# Binder edits at a tryptophan-bearing surface of a Pseudomonas ATPase

A tryptophan, flanked by a tyrosine and a histidine, marked the binding site on the target, an AAA family ATPase from Pseudomonas chlororaphis (possibly one domain of it). All structures were predicted, and every outcome was computed from them rather than measured.

Target sequence: MENIAQVINPDDYLETEFGREFTPERNKQAWALAYARLETELARAAAGARLYVVMGVQGAGKSRWVAENAERLGARAIVFDAALPARRHRQRLLALARQYAVPVIGVFVRASLEQALLRNARRALDKRVPEAALKSVFAMLEPPCEAEGFLRVESAGEGDLG

Starting 67-residue minibinder: QEEEELREKIRFFEYMARQMPEYDIFGFESDNDEPIDEFLREVFDDEEEFESYKEAFKKYKKYLRSR

Predicted structure:
């Protein structure tokens, strides 16, 4: 009997029976719900729990990394799957984990811009991200570092992809 | 054609807003253009492209308010 990590992704709160629906108000609520769930999981965290923050652009392989690693991480792990390209975007999440004394591991899923664009182009039209958006996220990316408050940073995807 | 281009630019703003937790990062609810100008200047070097996205953002903002 194996337990797997709890995965939190703000985009899940934008889903409807007709697909993912965006408004600025719905997006604000989606993030609020994601942080509320994160706090619930942090409050329930057992000794030795870790929060894994999985960062990277669309097409870098974040969903694949989560699927391949959820069992290894185990039920004590919490996974927060969101881009969070700049350091300022990560501050609240890191502060919340610190409040509950849960160490945070940054997982930076790397791919070249070319690889990300190619994989994105293979997606169904309704799932495809505009190329300008992928390029913009790449331009905004600040690689995570321990100075932000991560216990450690792991890289994935480079040379792995695939 | 023009409608499809606008839709693609709207999808750009929607996607970018989903990537970070900051509420109203572009100024959807404000008359202050500084947030959207600052963002678009970071992303687009070309003036024609900058203005095209800014115009699309204004249209999207108007649509959201009329909802």
């Amino acid at each position: 009997m194996e337990n797997i990590a709890q995965v939190i992704n703000p985009d899940d709160y934008l889903e409807t029976e007709f697909g993912r629906e965006f408004t600025p108000e719905r997006n604000k609520q989606a993030w609020a719900l994601a942080y509320a769930r994160l706090e619930t999981e942090l409050a329930r965290a057992a000794a030795g729990a870790r929060l894994y923050v999985v960062m990277g652009v669309q097409g870098a392989g974040k969903s694949r990394w989560v699927a391949e690693n959820a069992e290894r991480l185990g039920a004590r792990a919490i996974v927060f799957d969101a881009a969070l390209p700049a350091r300022r975007h990560r501050q609240r999440l890191l502060a919340l984990a610190r409040q509950y004394a849960v160490p945070v591991i940054g997982v930076f899923v790397r791919a070249s811009l070319e690889q990300a664009l190619l994989r994105n182009a293979r997606r169904a039209l309704d799932k495809r991200v505009p190329e300008a958006a992928l390029k913009s996220v790449f331009a905004m990316l600040e690689p995570p570092c321990e100075a932000e408050g991560f216990l450690r940073v792991e890289s994935a995807g480079e040379g792995d992809l695939g | 054609q023009e409608e499809e281009e606008l839709r693609e630019k709207i999808r750009f703003f929607e996607y970018m807003a989903r990537q970070m937790p900051e509420y109203d990062i572009f100024g959807f609810e404000s008359d202050n253009d500084e947030p959207i100008d600052e963002f678009l200047r970071e992303v687009f070097d070309d003036e024609e492209e900058f203005e095209s996205y800014k115009e699309a953002f204004k249209k999207y903002k108007k649509y959201l308010r009329s909802r």

The binder's first helix ran from target P130 across A133 and S136 to F22, and the following loop met that tryptophan, W31, along with target Y35 and H89. Edits refer to binder positions, and each variant was compared with its parent, the best design up to that point.

## 1. E14T/M16K

In the first helix, E14 lay against target F22, and M16 against target A133, S136 and V137. Predicted affinity decreased sharply. T14 still met F22, while K16 hydrogen-bonded to S136 but left A133 and V137. A charged amine probably suited that nonpolar patch poorly, although either edit could have caused the loss.

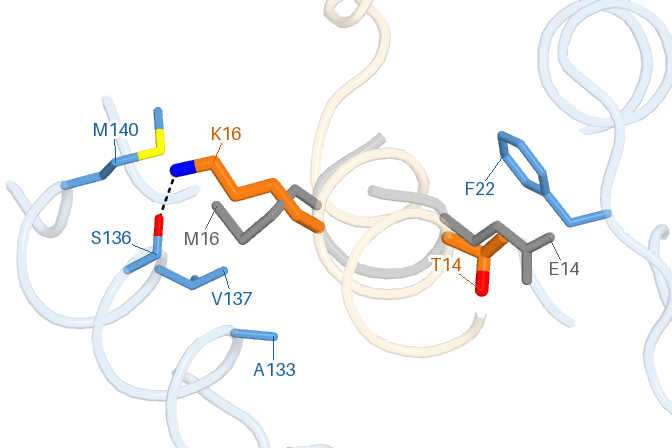
M16K and E14T near target F22, A133, S136, V137 and M140, with old side chains gray, new ones orange and target residues blue. In every panel, a dashed line is a polar contact in that particular model; the text follows the consensus of the predictions, so the two can differ.

## 2. A17I

A17, also in the first helix, touched target F22 and made a backbone hydrogen bond to target N27. Isoleucine decreased predicted affinity. It kept both interactions and reached target P24, so the contacts did not explain the result, though a branched side chain may have been too bulky here.

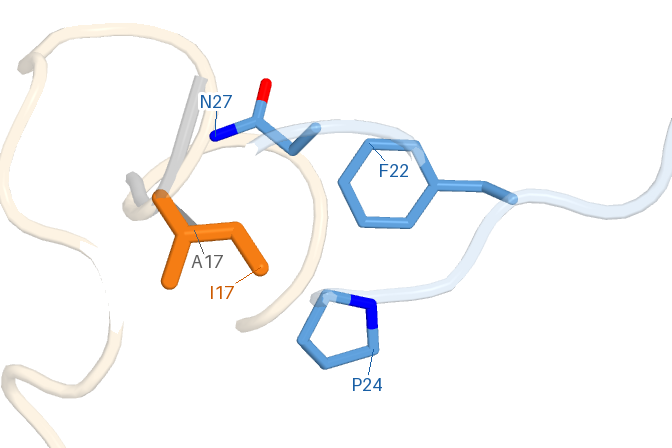
A17I with target F22, P24 and N27.

## 3. Q19E

Q19 ended the first helix, resting on target A83 and sharing a backbone hydrogen bond with target L84. The variant showed a decrease in predicted affinity. E19 bonded to the A83 backbone, lost the L84 bond and brought its negative charge near target D11. Repulsion between the two acids was a plausible cause.

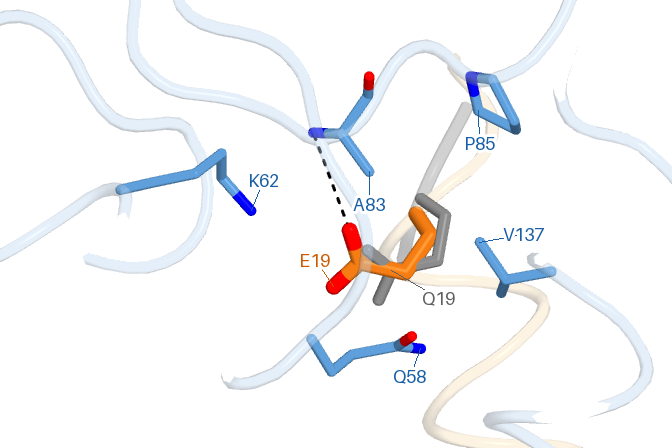
Q19E with target Q58, K62, A83, P85 and V137.

## 4. F50K

F50, in the third helix, had no persistent contact with the target. Predicted affinity increased, and F50K was carried forward. K50 made no steady contact either, and binder P21 lost its touch on target L84. The interface offered no explanation; lysine may simply have suited the binder's own fold.

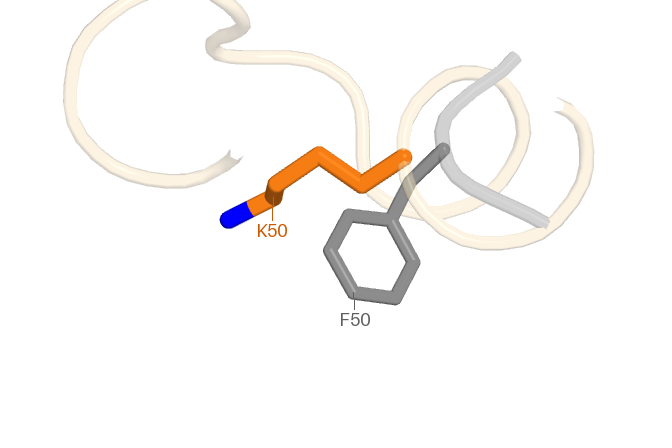
F50K, with no target residue near enough to be drawn.

## 5. E14L/P21R

E14 touched target F22, while P21, in the loop after the first helix, nestled against target W31, Y35 and H89. A large decrease in predicted affinity followed. L14 added target P24. R21 kept W31 and Y35 but left H89 and approached the like-charged target R92, and binder M20 lost its backbone bond to W31. Proline's compact ring probably fitted this aromatic cluster better, but the two edits were not separated.

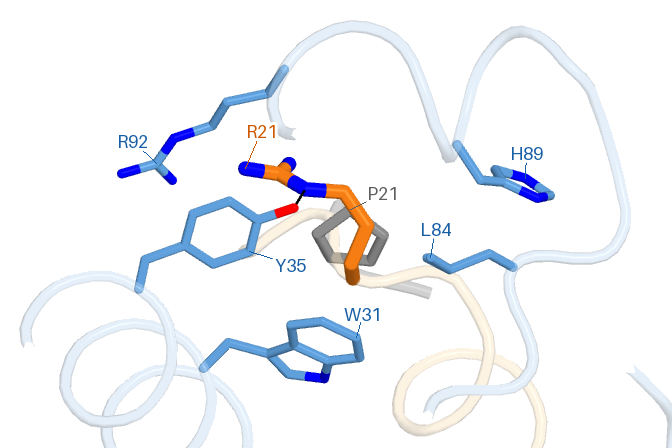
P21R with target W31, Y35, L84, H89 and R92.

## 6. M20L

Loop residue M20 lay on target H89 and M140, with its backbone hydrogen-bonded to target W31. Leucine gave a decrease in predicted affinity. L20 kept H89 and M140 and added target P85, but the W31 bond shifted to binder R18, and binder Q19 lost its bond to target L84. Branching may have nudged the backbone, though the cost of that shift was uncertain.

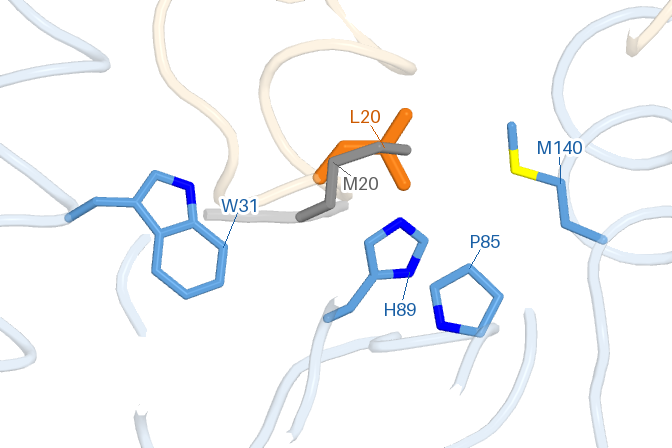
M20L with target W31, P85, H89 and M140.

## 7. Y23H/F44S

Two loop aromatics were replaced: Y23, which touched target P24 and K28, and F44, which touched target A132. Predicted affinity was essentially unchanged, and the parent was kept. H23 retained only K28, S44 had no steady contact, and binder E22 gained a hydrogen bond to target H89. Neither original ring appeared essential.

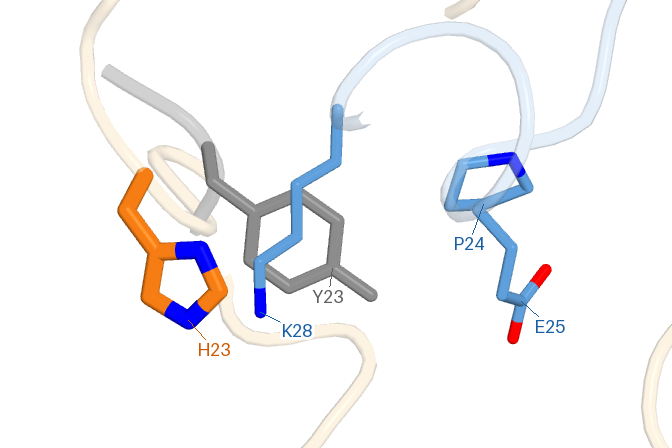
Y23H with target P24, E25 and K28.

## 8. Y15K/Y53L

Y15, in the first helix, sat against target V129 and A133, whereas Y53, in the third, only grazed target A132. Predicted affinity decreased steeply. The binder could no longer be placed with confidence, so no new contacts could be read. Exchanging a ring for a charge at a nonpolar surface was the likelier cause, but Y53L might also have disturbed the fold.

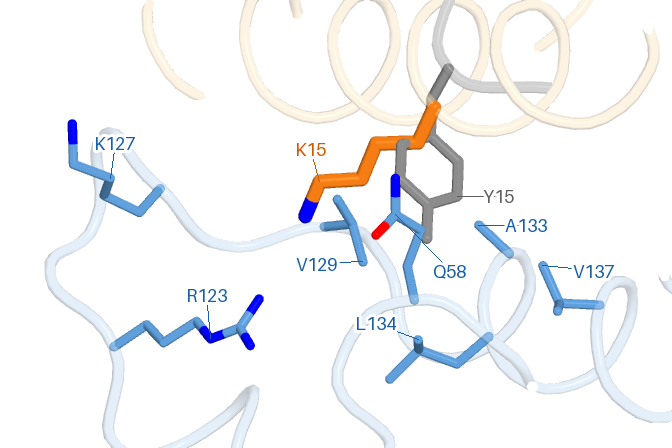
Y15K with target Q58, R123, K127, V129, A133, L134 and V137.

## 9. E14Y

This variant changed only E14, the neighbor of target F22. The decrease in predicted affinity was large. Y14 still touched F22, but binder R18 no longer did, and new hydrogen bonds from binder Y60 and Y63 to target F22 and E21 evidently did not compensate. All three replacements of E14 removed its charge and occurred in much poorer variants, suggesting that the acid mattered, perhaps by offsetting nearby arginines such as binder R18 and target R20.

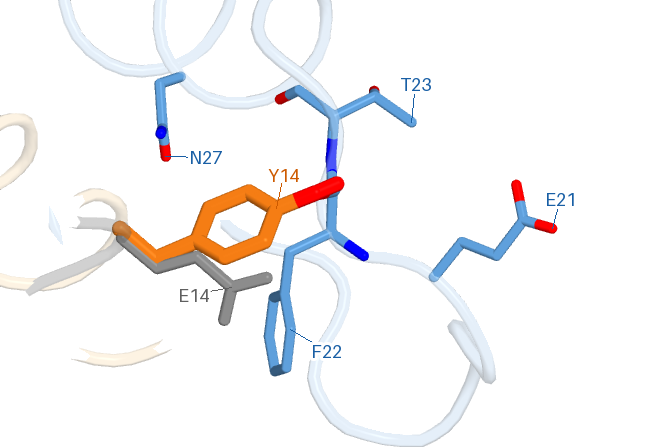
E14Y with target E21, F22, T23 and N27.

## 10. F12Y

F12, in the first helix, covered target A132, A133 and S136. Tyrosine increased predicted affinity, and this variant became the parent. Y12 preserved that packing and added a hydrogen bond to S136. The likely benefit was a polar partner for the serine, gained without giving up the ring that covered the alanines.

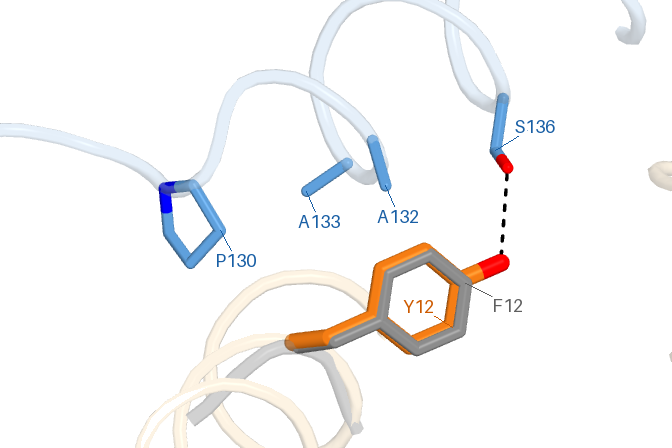
F12Y with target P130, A132, A133 and S136.

## 11. E8I/Y12F

E8, earlier in the same helix, touched target P130, and Y12 lay on the alanine pair while bonding to target S136. Together the edits decreased predicted affinity. I8 still met P130, and F12 kept the packing but lost the hydrogen bond. This agreed with a role for the hydroxyl, although E8I may have contributed.

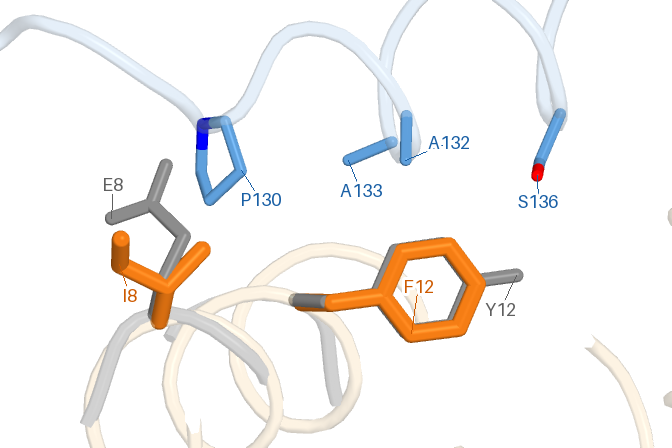
Y12F and E8I with target P130, A132, A133 and S136.

## 12. F44N

In this parent, loop residue F44 only brushed target S136. Predicted affinity held steady, and the edit was not kept. N44 made no lasting contact. As with serine earlier, a small polar residue was tolerated, suggesting that this position contributed little.

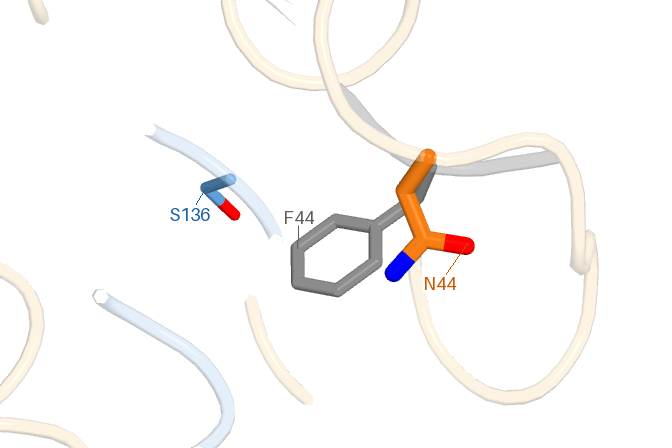
F44N with target S136.

## 13. E42H

E42, in the second helix, formed a salt bridge with target R88 and lay against target M140. No appreciable change in predicted affinity resulted, so the parent stayed. H42 lost the bridge and only skimmed target A139 and M140, while binder E22 gained packing on R88 and a hydrogen bond to target H89. That second acid may have made E42 dispensable.

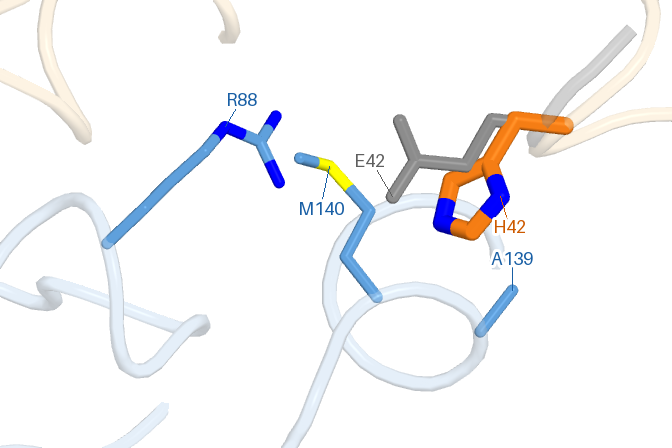
E42H with target R88, A139 and M140.

## 14. M20L/Y23P

M20 held its backbone bond to target W31 and its contacts with target H89 and M140, while Y23 touched target K28. Predicted affinity stayed level, and neither edit was adopted. L20 reproduced its earlier rearrangement, including loss of the bond between binder Q19 and target L84, and P23 still met K28. Since M20L alone had been unfavorable, proline may have offset it, although the parent had also changed.

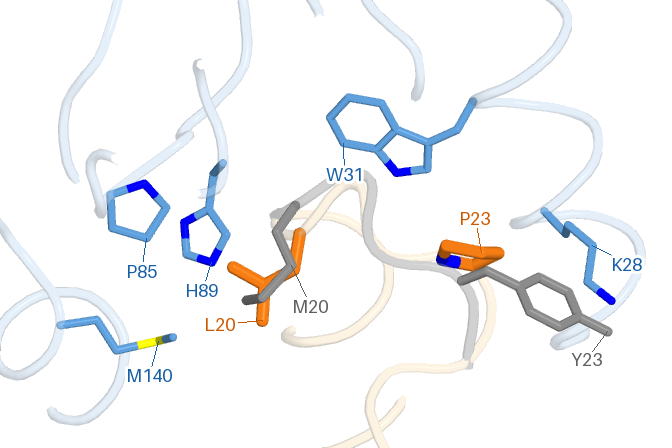
M20L and Y23P with target K28, W31, P85, H89 and M140.

## 15. M20Y/F39T

M20 was replaced along with F39, a second-helix residue that, unlike M20, made only marginal contact with target M140. The variant matched the parent in predicted affinity and was set aside. Y20 lay on target P85, H89 and M140, and T39 had no steady contact. The backbone bonds to target W31 and L84 and the salt bridge from binder E22 to target R88 disappeared, while binder E29 gained one to target K28. These changes may have balanced, and those backbone bonds did not appear indispensable.

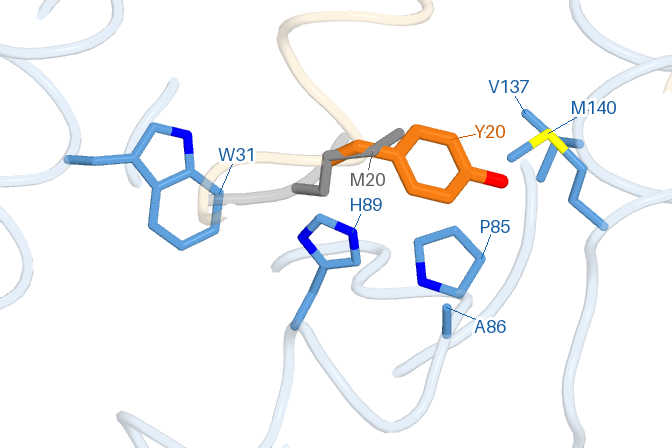
M20Y with target W31, P85, A86, H89, V137 and M140.

## 16. Y23P/I25P

Both positions lay in the loop after the first helix, where Y23 touched target K28 and I25 had no regular target contact. The pair increased predicted affinity and was retained. P23 kept K28, P25 stayed clear of the target, and binder F39 settled onto target M140. Prolines restrict backbone motion and may have held the loop in its bound shape, but neither edit was tested alone.

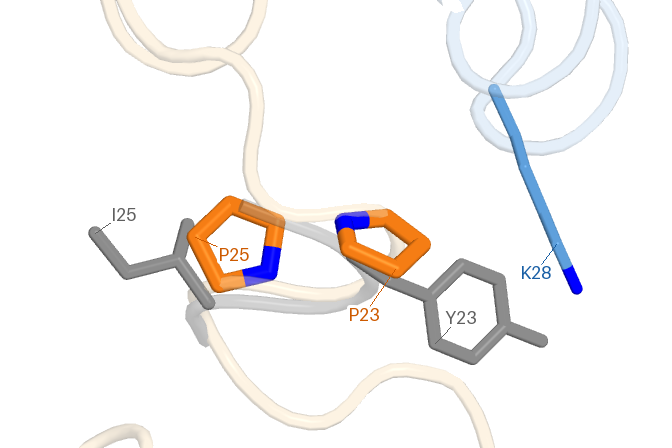
Y23P and I25P with target K28.

## The resulting design

The best design carried F12Y, Y23P, I25P and F50K. Its interface was confidently modelled, and its predicted affinity increased greatly over the start.

Final sequence: QEEEELREKIRYFEYMARQMPEPDPFGFESDNDEPIDEFLREVFDDEEEKESYKEAFKKYKKYLRSR

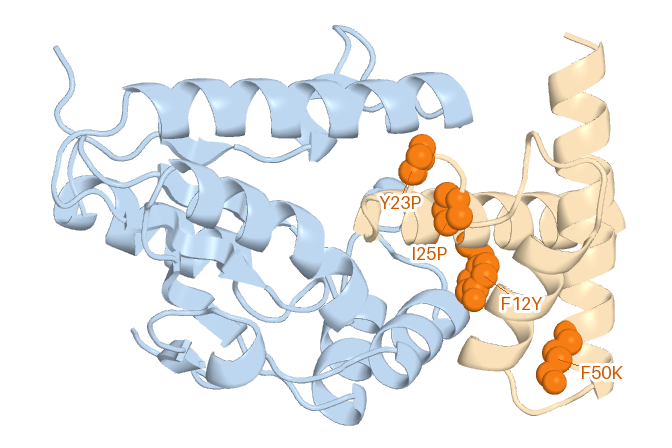
The final complex, with the target pale blue, the binder pale orange and side chains that differ from the start as orange spheres.

## What the predictions favored at this site

The first helix and following loop carried the interface. At the target patch spanning V129 to V137, the predictions favored tyrosine at binder position 12, covering the alanines and bonding to S136, with aromatic Y15 and nonpolar M16 beside it. Near target F22 they favored glutamate at 14 and a small residue at 17, and near target D11, neutral glutamine at 19. Binder R11 bonded to the target R128 backbone, and binder R18 and E22 paired with target D11 and R88, but none of the three was varied.

Around target W31 and H89, the preferred arrangement was methionine at binder position 20, though other hydrophobic residues were tolerated in paired edits, then proline at 21, with prolines at 23 and 25 probably stiffening the loop. Binder positions 39, 42 and 44 appeared permissive, and lysine was preferred at 50, away from the target.

The predictions argued against replacing E14, enlarging A17 or placing an acid at 19. On the evidence of paired edits only, they also disfavored positive charges at 15, 16 and 21.